# A nanobody against a putative Se/S carrier domain

An arginine sits near the end of a helix in our target, a putative Se/S carrier protein-like domain-containing protein from Eubacteriales. Its long side chain offers both a greasy stem and a charged tip. A glutamate lies one turn earlier, and just beyond the helix a loop leads into a strand.

The target: MKKTVFVFGTLTYTQRGREALRRRGILTKIIRTPVQYRNGSCGYSLLVINRVDESVEILRAMNIPVQGVYPADLE

The starting nanobody: EVQLVESGGGLVQPGGSLRLSCAASGRIDTSYLVGWFRQAPGKGRELVASIVLRSGITYYPDSVEGRFTISRDNAKRMVYLQMNSLRAEDTAVYYCAAIRVSGLNPPYAYWGQGTQVTVSS

Modelled complex:
């Protein structure tokens, strides 16, 4: 199980990403973007705990801009 | 190294239907995402449907959901866009585009030449 952080450019894109994954049964959490991964305006990201490869496919299919995909540094 | 050729465009009345085809050749395989985009005069390109070839996962924006259906035939290397209940606003050049699925979000790398769809009385 690889926990992964998906960084978005806006909270709106983060919320759209979360809803798209929820519709397909993939649970996520909106989290504060870890400071080492911030490259711009949004302080929020999606934490994806399971089915990360499928989540990549869904977000790519939706053409939602993802600024970064990083391993989660939990704790 | 991936070539895409669209066909099936034409003139249709409002409420009508068209089926677009995208023939893919070259080094394309199921690791690709294929999207249909459209561009009306004076506007930017807009994604109207996409499909991940391996999984069959699809996406549609609200403007076409329920009216457009994307599908694929991996054995024939074909992707289709069934467009129903067409409206004047759907008039555009339609492009097939492809990119290898990865963890990063690069722009679509391969594009066809486009096929014109005109919805008019």
């Amino acid at each position: 199980m690889k926990k992964t952080v998906f960084v978005f450019g806006t909270l709106t894109y983060t919320q759209r990403g979360r809803e798209a994954l929820r519709r397909r049964g993939i649970l996520t959490k909106i989290i504060r973007t870890p400071v080492q991964y911030r490259n711009g305006s949004c302080g929020y990201s999606l934490l994806v705990i399971n089915r990360v490869d499928e989540s990549v496919e869904i977000l790519r299919a939706m053409n939602i801009p993802v600024q970064g995909v990083y391993p989660a540094d939990l704790e | 190294e991936v070539q895409l050729v669209e066909s099936g465009g034409g003139l249709v009345q409002p409420g009508g239907s068209l089926r677009l085809s995208c023939a893919a050749s070259g080094r394309i395989d199921t690791s690709y995402l294929v999207g249909w985009f459209r561009q009306a005069p004076g506007k930017g390109r807009e994604l109207v449907a996409s499909i991940v070839l391996r999984s069959g996962i699809t996406y549609y924006p609200d403007s076409v959901e329920g009216r457009f259906t994307i599908s694929r035939d991996n054995a024939k290397r074909m992707v289709y866009l069934q467009m129903n209940s067409l409206r004047a606003e759907d008039t555009a050049v339609y492009y097939c585009a492809a990119i290898r699925v990865s963890g990063l979000n690069p722009p679509y790398a391969y594009w066809g030449q486009g096929t014109q769809v005109t919805v008019s009385s």

Residues are numbered sequentially along each chain, with no antibody numbering scheme. All structures and outcomes here are computed, with a model's rating of the predicted interface standing in for measurement.

That arginine is the target's R60, and the nanobody initially meets it with CDR1 and CDR3. CDR2 lies against the target's E57, I58, A61 and M62 and reaches R24 on another helix. Each mutant is compared with the parent, meaning the best design so far.

## S55I and P106D

The nanobody's S55, in CDR2, hydrogen-bonds to the target's E57, while P106 in CDR3 makes a backbone hydrogen bond to the target's R60. With both replaced, the mutant is less likely to bind, by the model, and cannot be placed reliably. Isoleucine has no hydroxyl to offer the glutamate, but either replacement could be responsible.

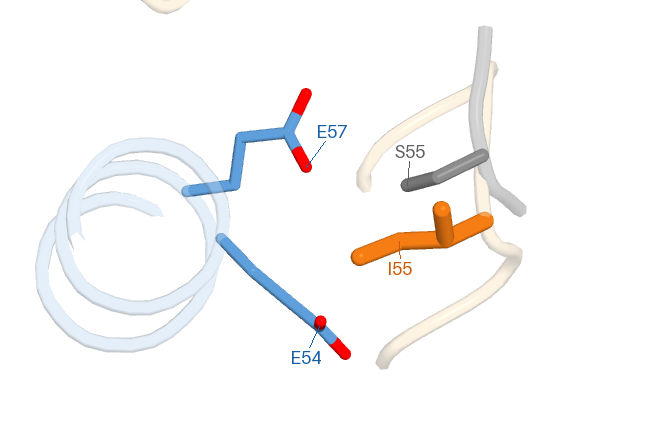
S55I near the target's E54 and E57, with the old side chain gray, the new one orange and target residues blue. Each close-up shows one of several predicted models, with close polar atoms joined by dashes; the description keeps to bonds found in a majority of the models.

## S50A and S102I

S50 in CDR2 rests on the target's A61 and hydrogen-bonds to its backbone, whereas S102 in CDR3 only grazes the target's V56 and R60. The model finds this mutant far less likely to bind and gives it no dependable position. Losing the S50 hydroxyl is a plausible cause, though the added bulk at 102 may contribute.

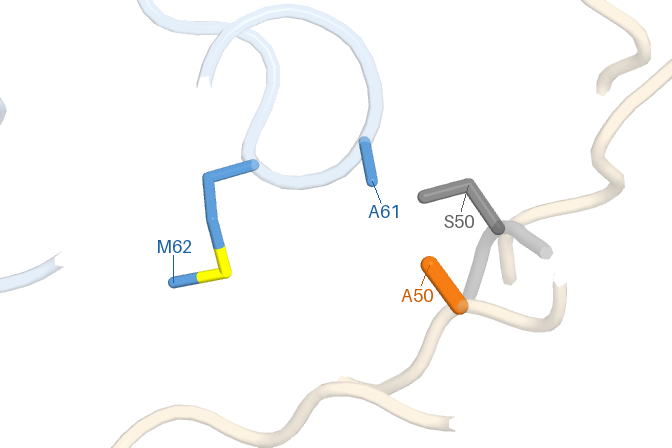
S50A beside the target's A61 and M62.

## Y59E

The ring of Y59, in CDR2, lies against the target's A61 and M62. With glutamate here, predicted binding becomes much less likely, and no clear arrangement emerges. A charged side chain is probably a poor cover for this nonpolar patch.

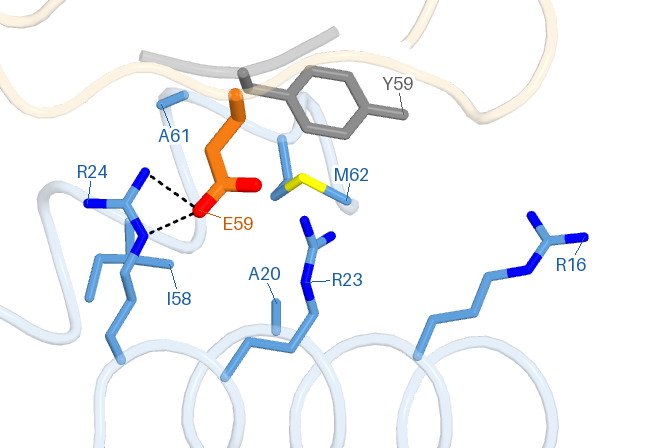
Y59E with the target's A61, M62 and nearby residues, including R24.

## V52A

V52 in CDR2 leans on the target's E57. Trimming it to alanine lowers the modelled chance of binding and leaves the docking uncertain. Glutamate has a hydrocarbon stretch below its charge, which alanine may be too short to reach.

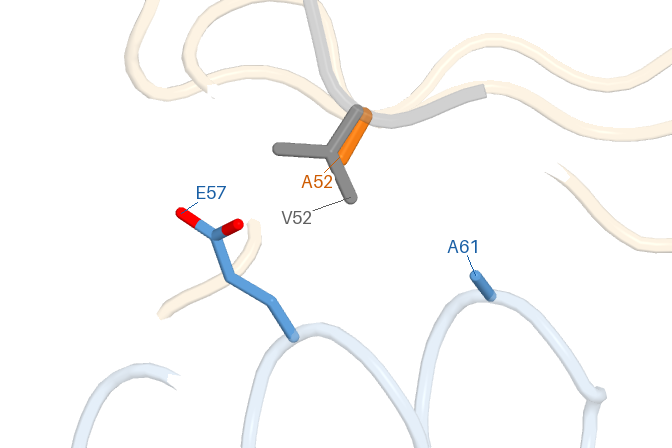
V52A next to the target's E57 and A61.

## I99V and S102A

Both positions are in CDR3, where I99 brushes the target's R60 and S102 lightly touches its V56 and R60. This mutant is more likely to bind, by the model, and becomes the parent.

V99 still only brushes R60, and A102 has no steady contact. The gains lie elsewhere: the backbones of the nanobody's R100 and V101 hydrogen-bond to R60 as P106 loses its bond, and L104 meets the target's G68. Smaller side chains may let the loop settle differently, though neither replacement can be credited alone.

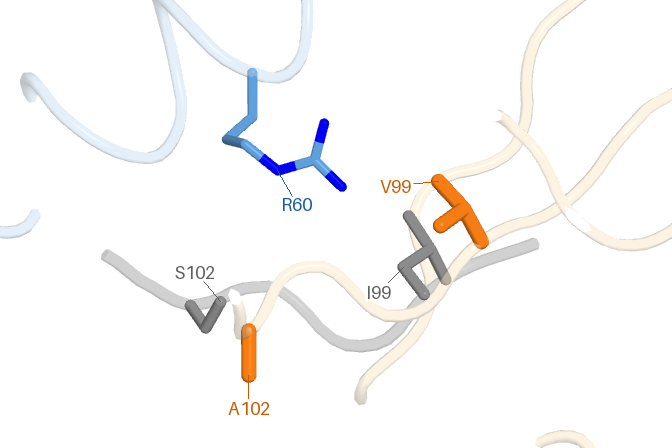
I99V and S102A around the target's R60.

## S50G

This replacement removes the S50 side chain, which hydrogen-bonds to the backbone of the target's A61. The predicted likelihood of binding drops sharply, and the model cannot settle on a complex. That suggests the hydroxyl matters, although glycine may also loosen the nanobody's backbone.

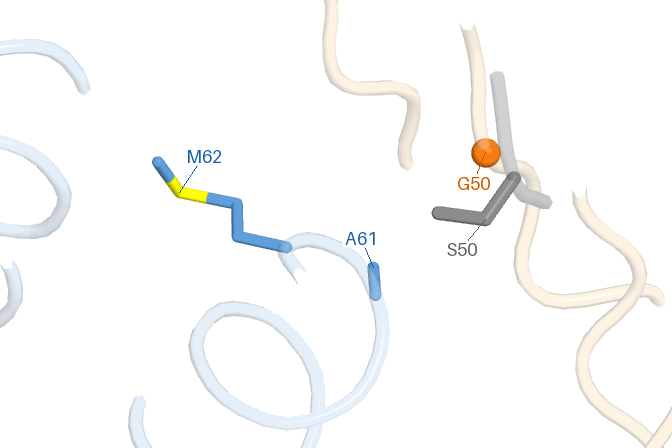
S50G facing the target's A61 and M62.

## P106E

In the current parent, P106 sits against the target's R60. Glutamate makes binding more likely in the prediction, so it is carried forward.

A salt bridge would be the obvious explanation, but E106 hardly touches R60. Instead, the nanobody's V99 now packs on the arginine and G103 makes a backbone hydrogen bond to it, while N105 leaves the target's P65. Removing proline's rigid ring may help CDR3 fit around R60.

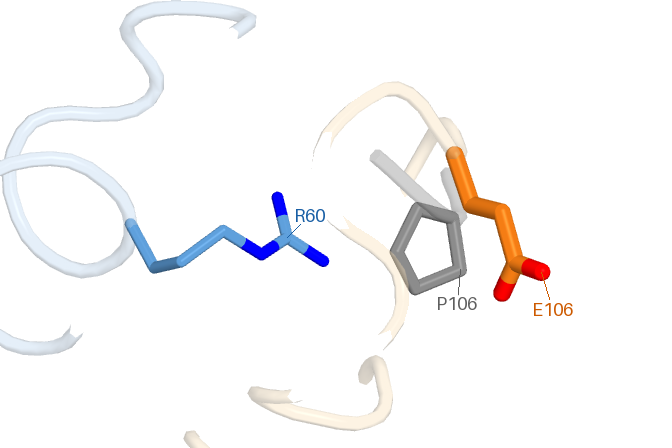
P106E near the target's R60.

## V52W

Here the valine resting on the target's E57 becomes tryptophan. By the model, the mutant is far less likely to bind, and its placement is unresolved. Since alanine also loses ground, position 52 seems to need a close fit, with tryptophan probably crowding the helix.

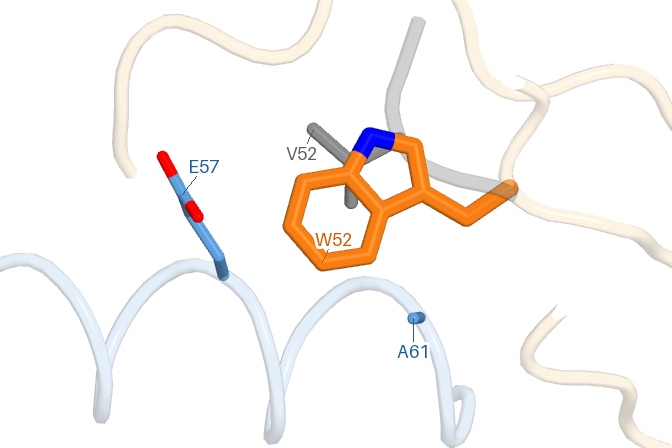
V52W beside the target's E57 and A61.

## L104Q

L104 in CDR3 packs against the target's V66, G68 and V69, just past the helix. The glutamine mutant comes out less likely to bind. Q104 only skims those residues and the target's R60 and Q67, even though the nanobody's N105 regains contact with P65 and E106 adds a backbone bond to R60. A polar amide probably suits the valines less well than leucine does.

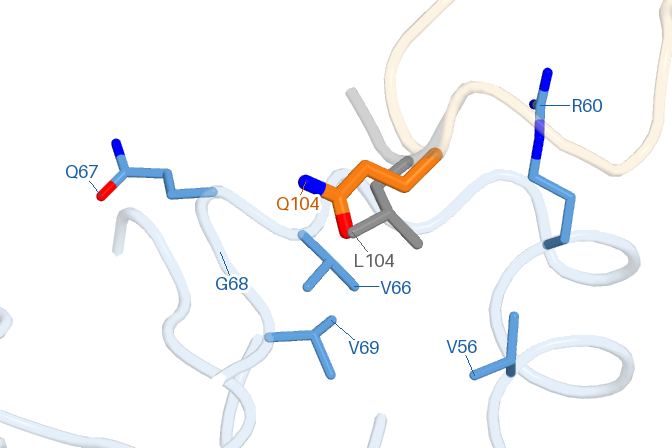
L104Q among the target's V56, R60 and V66 through V69.

## L33Y

L33 in CDR1 lies against the target's R60. With tyrosine, the computed prospect of binding falls steeply and no trustworthy complex forms. The ring may be too large for a spot where CDR3 also gathers around the arginine.

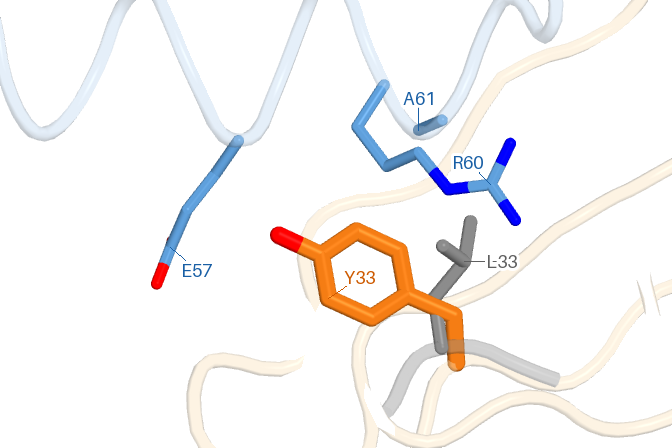
L33Y near the target's E57, R60 and A61.

## L33M

Methionine offers a longer, unbranched alternative to the leucine on the target's R60. The model rates this mutant less likely to bind. M33 keeps the contact, and the nanobody's N105 gains one with the target's P65, so the contacts do not explain the decline. Extra length or flexibility may be the cost.

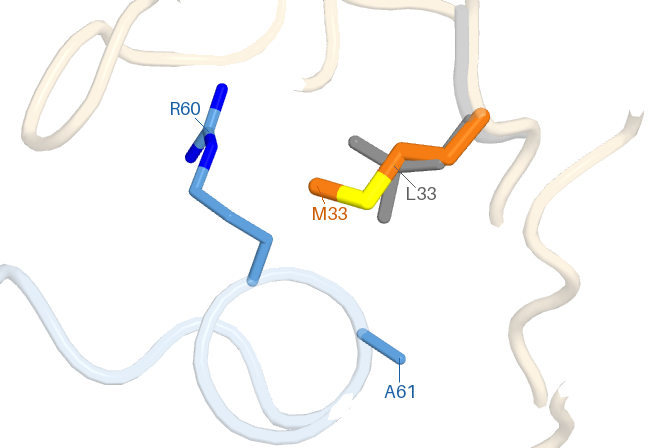
L33M against the target's R60 and A61.

## S50D

Aspartate replaces the serine that touches the target's A61 and bonds to its backbone. Binding is predicted to be much less likely, with no convincing docking. Aspartate normally cannot donate a hydrogen bond as serine does, and its charge would probably be costly this close to the target's backbone.

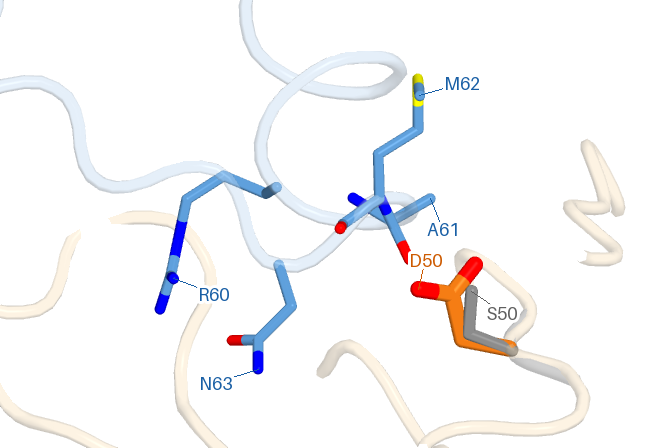
S50D laid onto the parent's pose, with the target's R60 through N63.

## G103F

G103 in CDR3 hydrogen-bonds to the target's R60 through its backbone. The phenylalanine mutant is about as likely to bind, by the model, so the parent stays. F103 keeps that bond, which needs no particular side chain. Other changes may cancel out: the nanobody's N105 meets the target's V66 and E106 bonds to R60, while R100 loses its bond to R60 and L104 leaves G68.

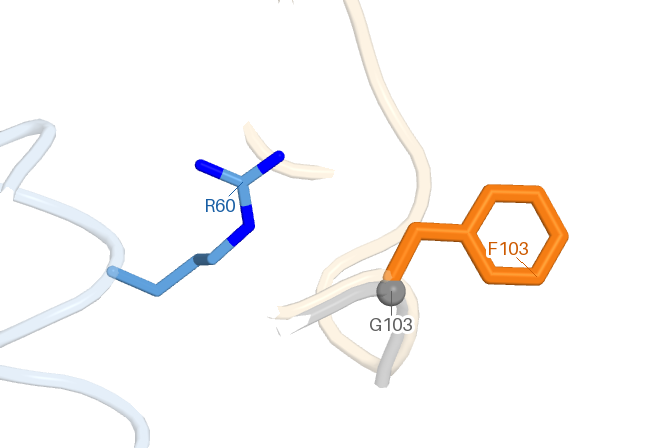
G103F beside the target's R60.

## S55I

Isoleucine now replaces S55 alone, removing the hydroxyl that bonds to the target's E57. The mutant is far less likely to bind in the model's view, and has no well-defined position. This isolates the cost of S55I in the current parent, probably that of setting a greasy group beside a carboxylate.

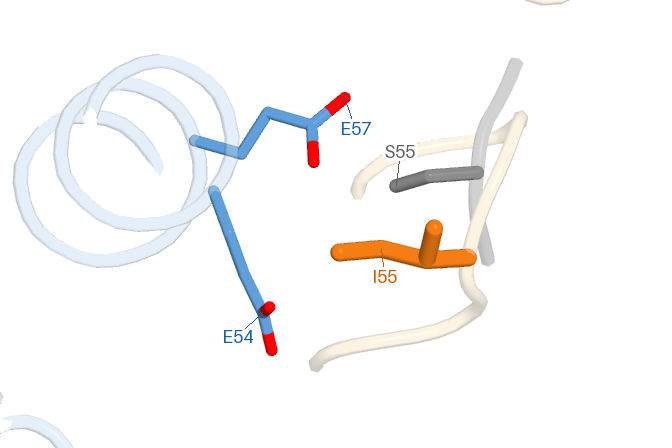
S55I with the target's E54 and E57.

## L104R

Arginine takes the place of the leucine lying on the target's V66, G68 and V69. The predicted chance of binding goes down. R104 still packs on both valines but not G68, and the nanobody's E106 gains a backbone bond to R60. Arginine's stem may partly imitate leucine, but as with glutamine, a polar tip seems ill suited here.

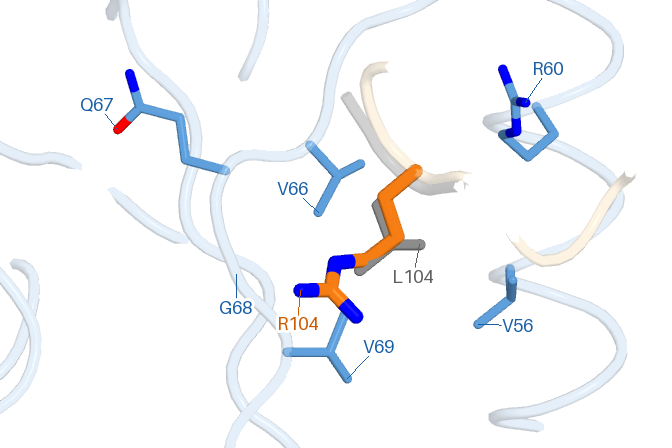
L104R among the target's V56, R60 and V66 through V69.

## L33Y and L104R

This mutant combines replacements at the leucine on the target's R60 and the leucine on its V66, G68 and V69. It is much less likely to bind, by the model, which finds no reliable fit. Each replacement is unfavorable alone, and there is no sign of one rescuing the other.

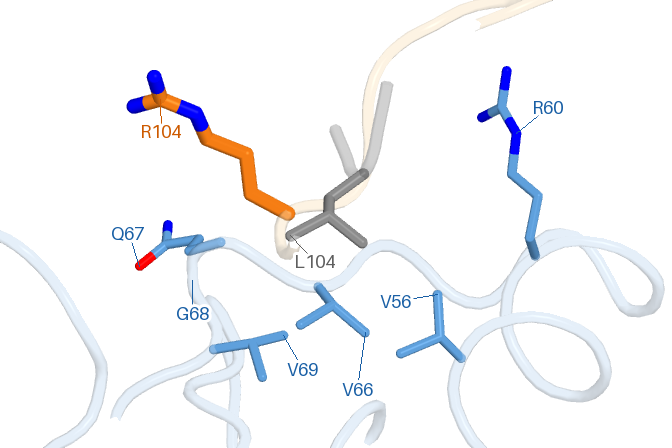
The L104R replacement of this pair, with the target's R60 and V66 through V69.

## L33V

Valine shortens the CDR1 side chain that meets the target's R60. The model judges this mutant more likely to bind, making it the new parent.

V33 still packs on R60. The nanobody's E106 gains a backbone hydrogen bond to the arginine, while R100 and V101 lose theirs. Alongside tyrosine and methionine, this suggests that a compact side chain leaves R60 and CDR3 more room to fit together.

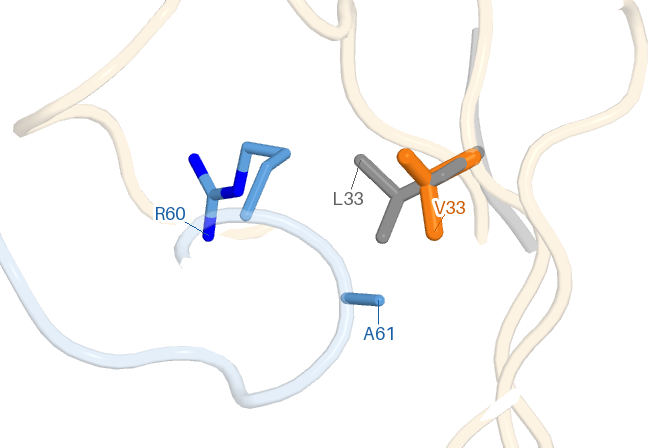
L33V next to the target's R60 and A61.

## S50Q and V101I

S50 bonds to and rests on the target's A61, and V101 in CDR3 packs against the target's E57. Enlarging both makes predicted binding far less likely and leaves the complex ill defined. Glutamine may be too long for the serine's place, in keeping with the other losses at 50, but V101I is not tested alone.

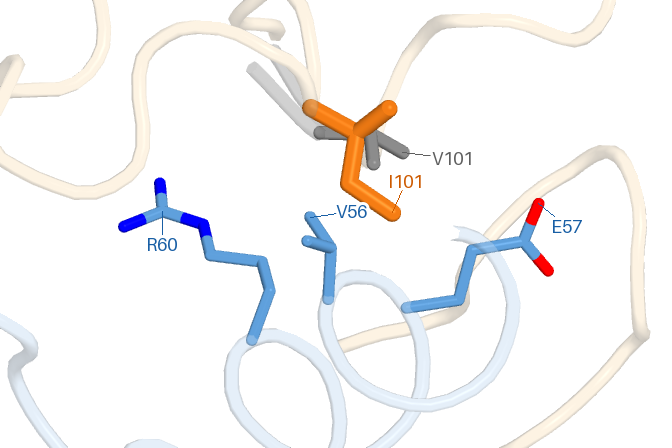
V101I near the target's V56, E57 and R60.

## I57F and Y59G

In CDR2, the nanobody's I57 touches the target's I58, and its Y59 covers the target's A61 and M62. This mutant is less likely to bind, by the model.

F57 spreads across the target's R24, I58 and A61, but G59 scarcely reaches A61 and M62. The nanobody's L104 gains packing on the target's F6, L59 and R60 while losing its backbone bond to V66, and T58 loses its bond to the target's R24. The new packing may not repay the missing tyrosine and hydrogen bonds, though the two replacements cannot be separated.

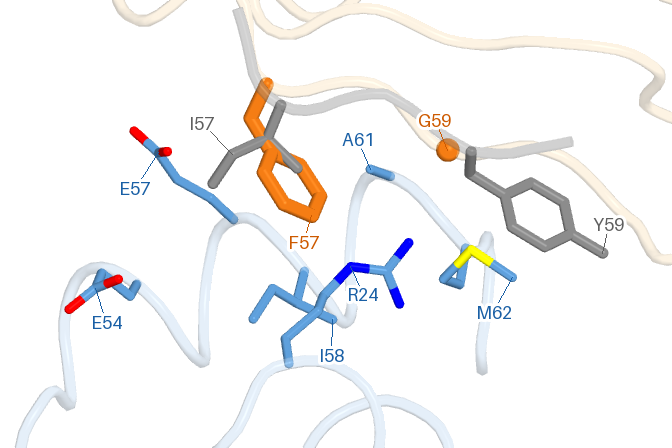
I57F and Y59G with the target's R24, E57, I58, A61 and M62.

## What the predictions favor

The best design carries L33V, I99V, S102A and P106E. By the model, it is far more likely to bind than the starting nanobody, and its interface is confidently predicted.

The final sequence: EVQLVESGGGLVQPGGSLRLSCAASGRIDTSYVVGWFRQAPGKGRELVASIVLRSGITYYPDSVEGRFTISRDNAKRMVYLQMNSLRAEDTAVYYCAAVRVAGLNEPYAYWGQGTQVTVSS

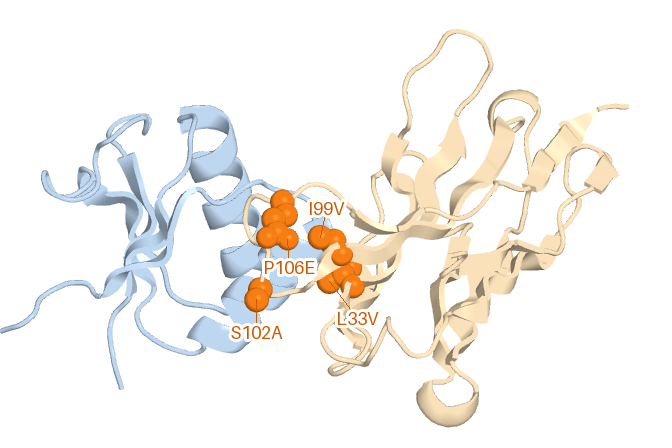
The final complex, with the target pale blue, the nanobody pale orange and side chains that differ from the start as orange spheres.

Along the target's helix, the predictions favor keeping CDR2 as it is. The nanobody's S50 and S55 supply small hydroxyl side chains for the target's A61 backbone and E57. Its V52 provides medium-sized packing on E57, and Y59 lays a ring over A61 and M62.

Around the target's R60, they favor compact nonpolar packing from V33 and V99, with backbone hydrogen bonds from CDR3 positions 103 and 106. Glutamate is preferred to proline at 106, and 103 tolerates a large ring. Beyond the helix, the target's V66 and V69 are best matched by a hydrophobic L104, whose backbone also bonds to V66.

The changes to avoid, by these predictions, are long or bulky side chains at 33, shrinking or greatly enlarging V52, removing the hydroxyl at 50 or 55, and putting a charge at 59 or a polar tip at 104.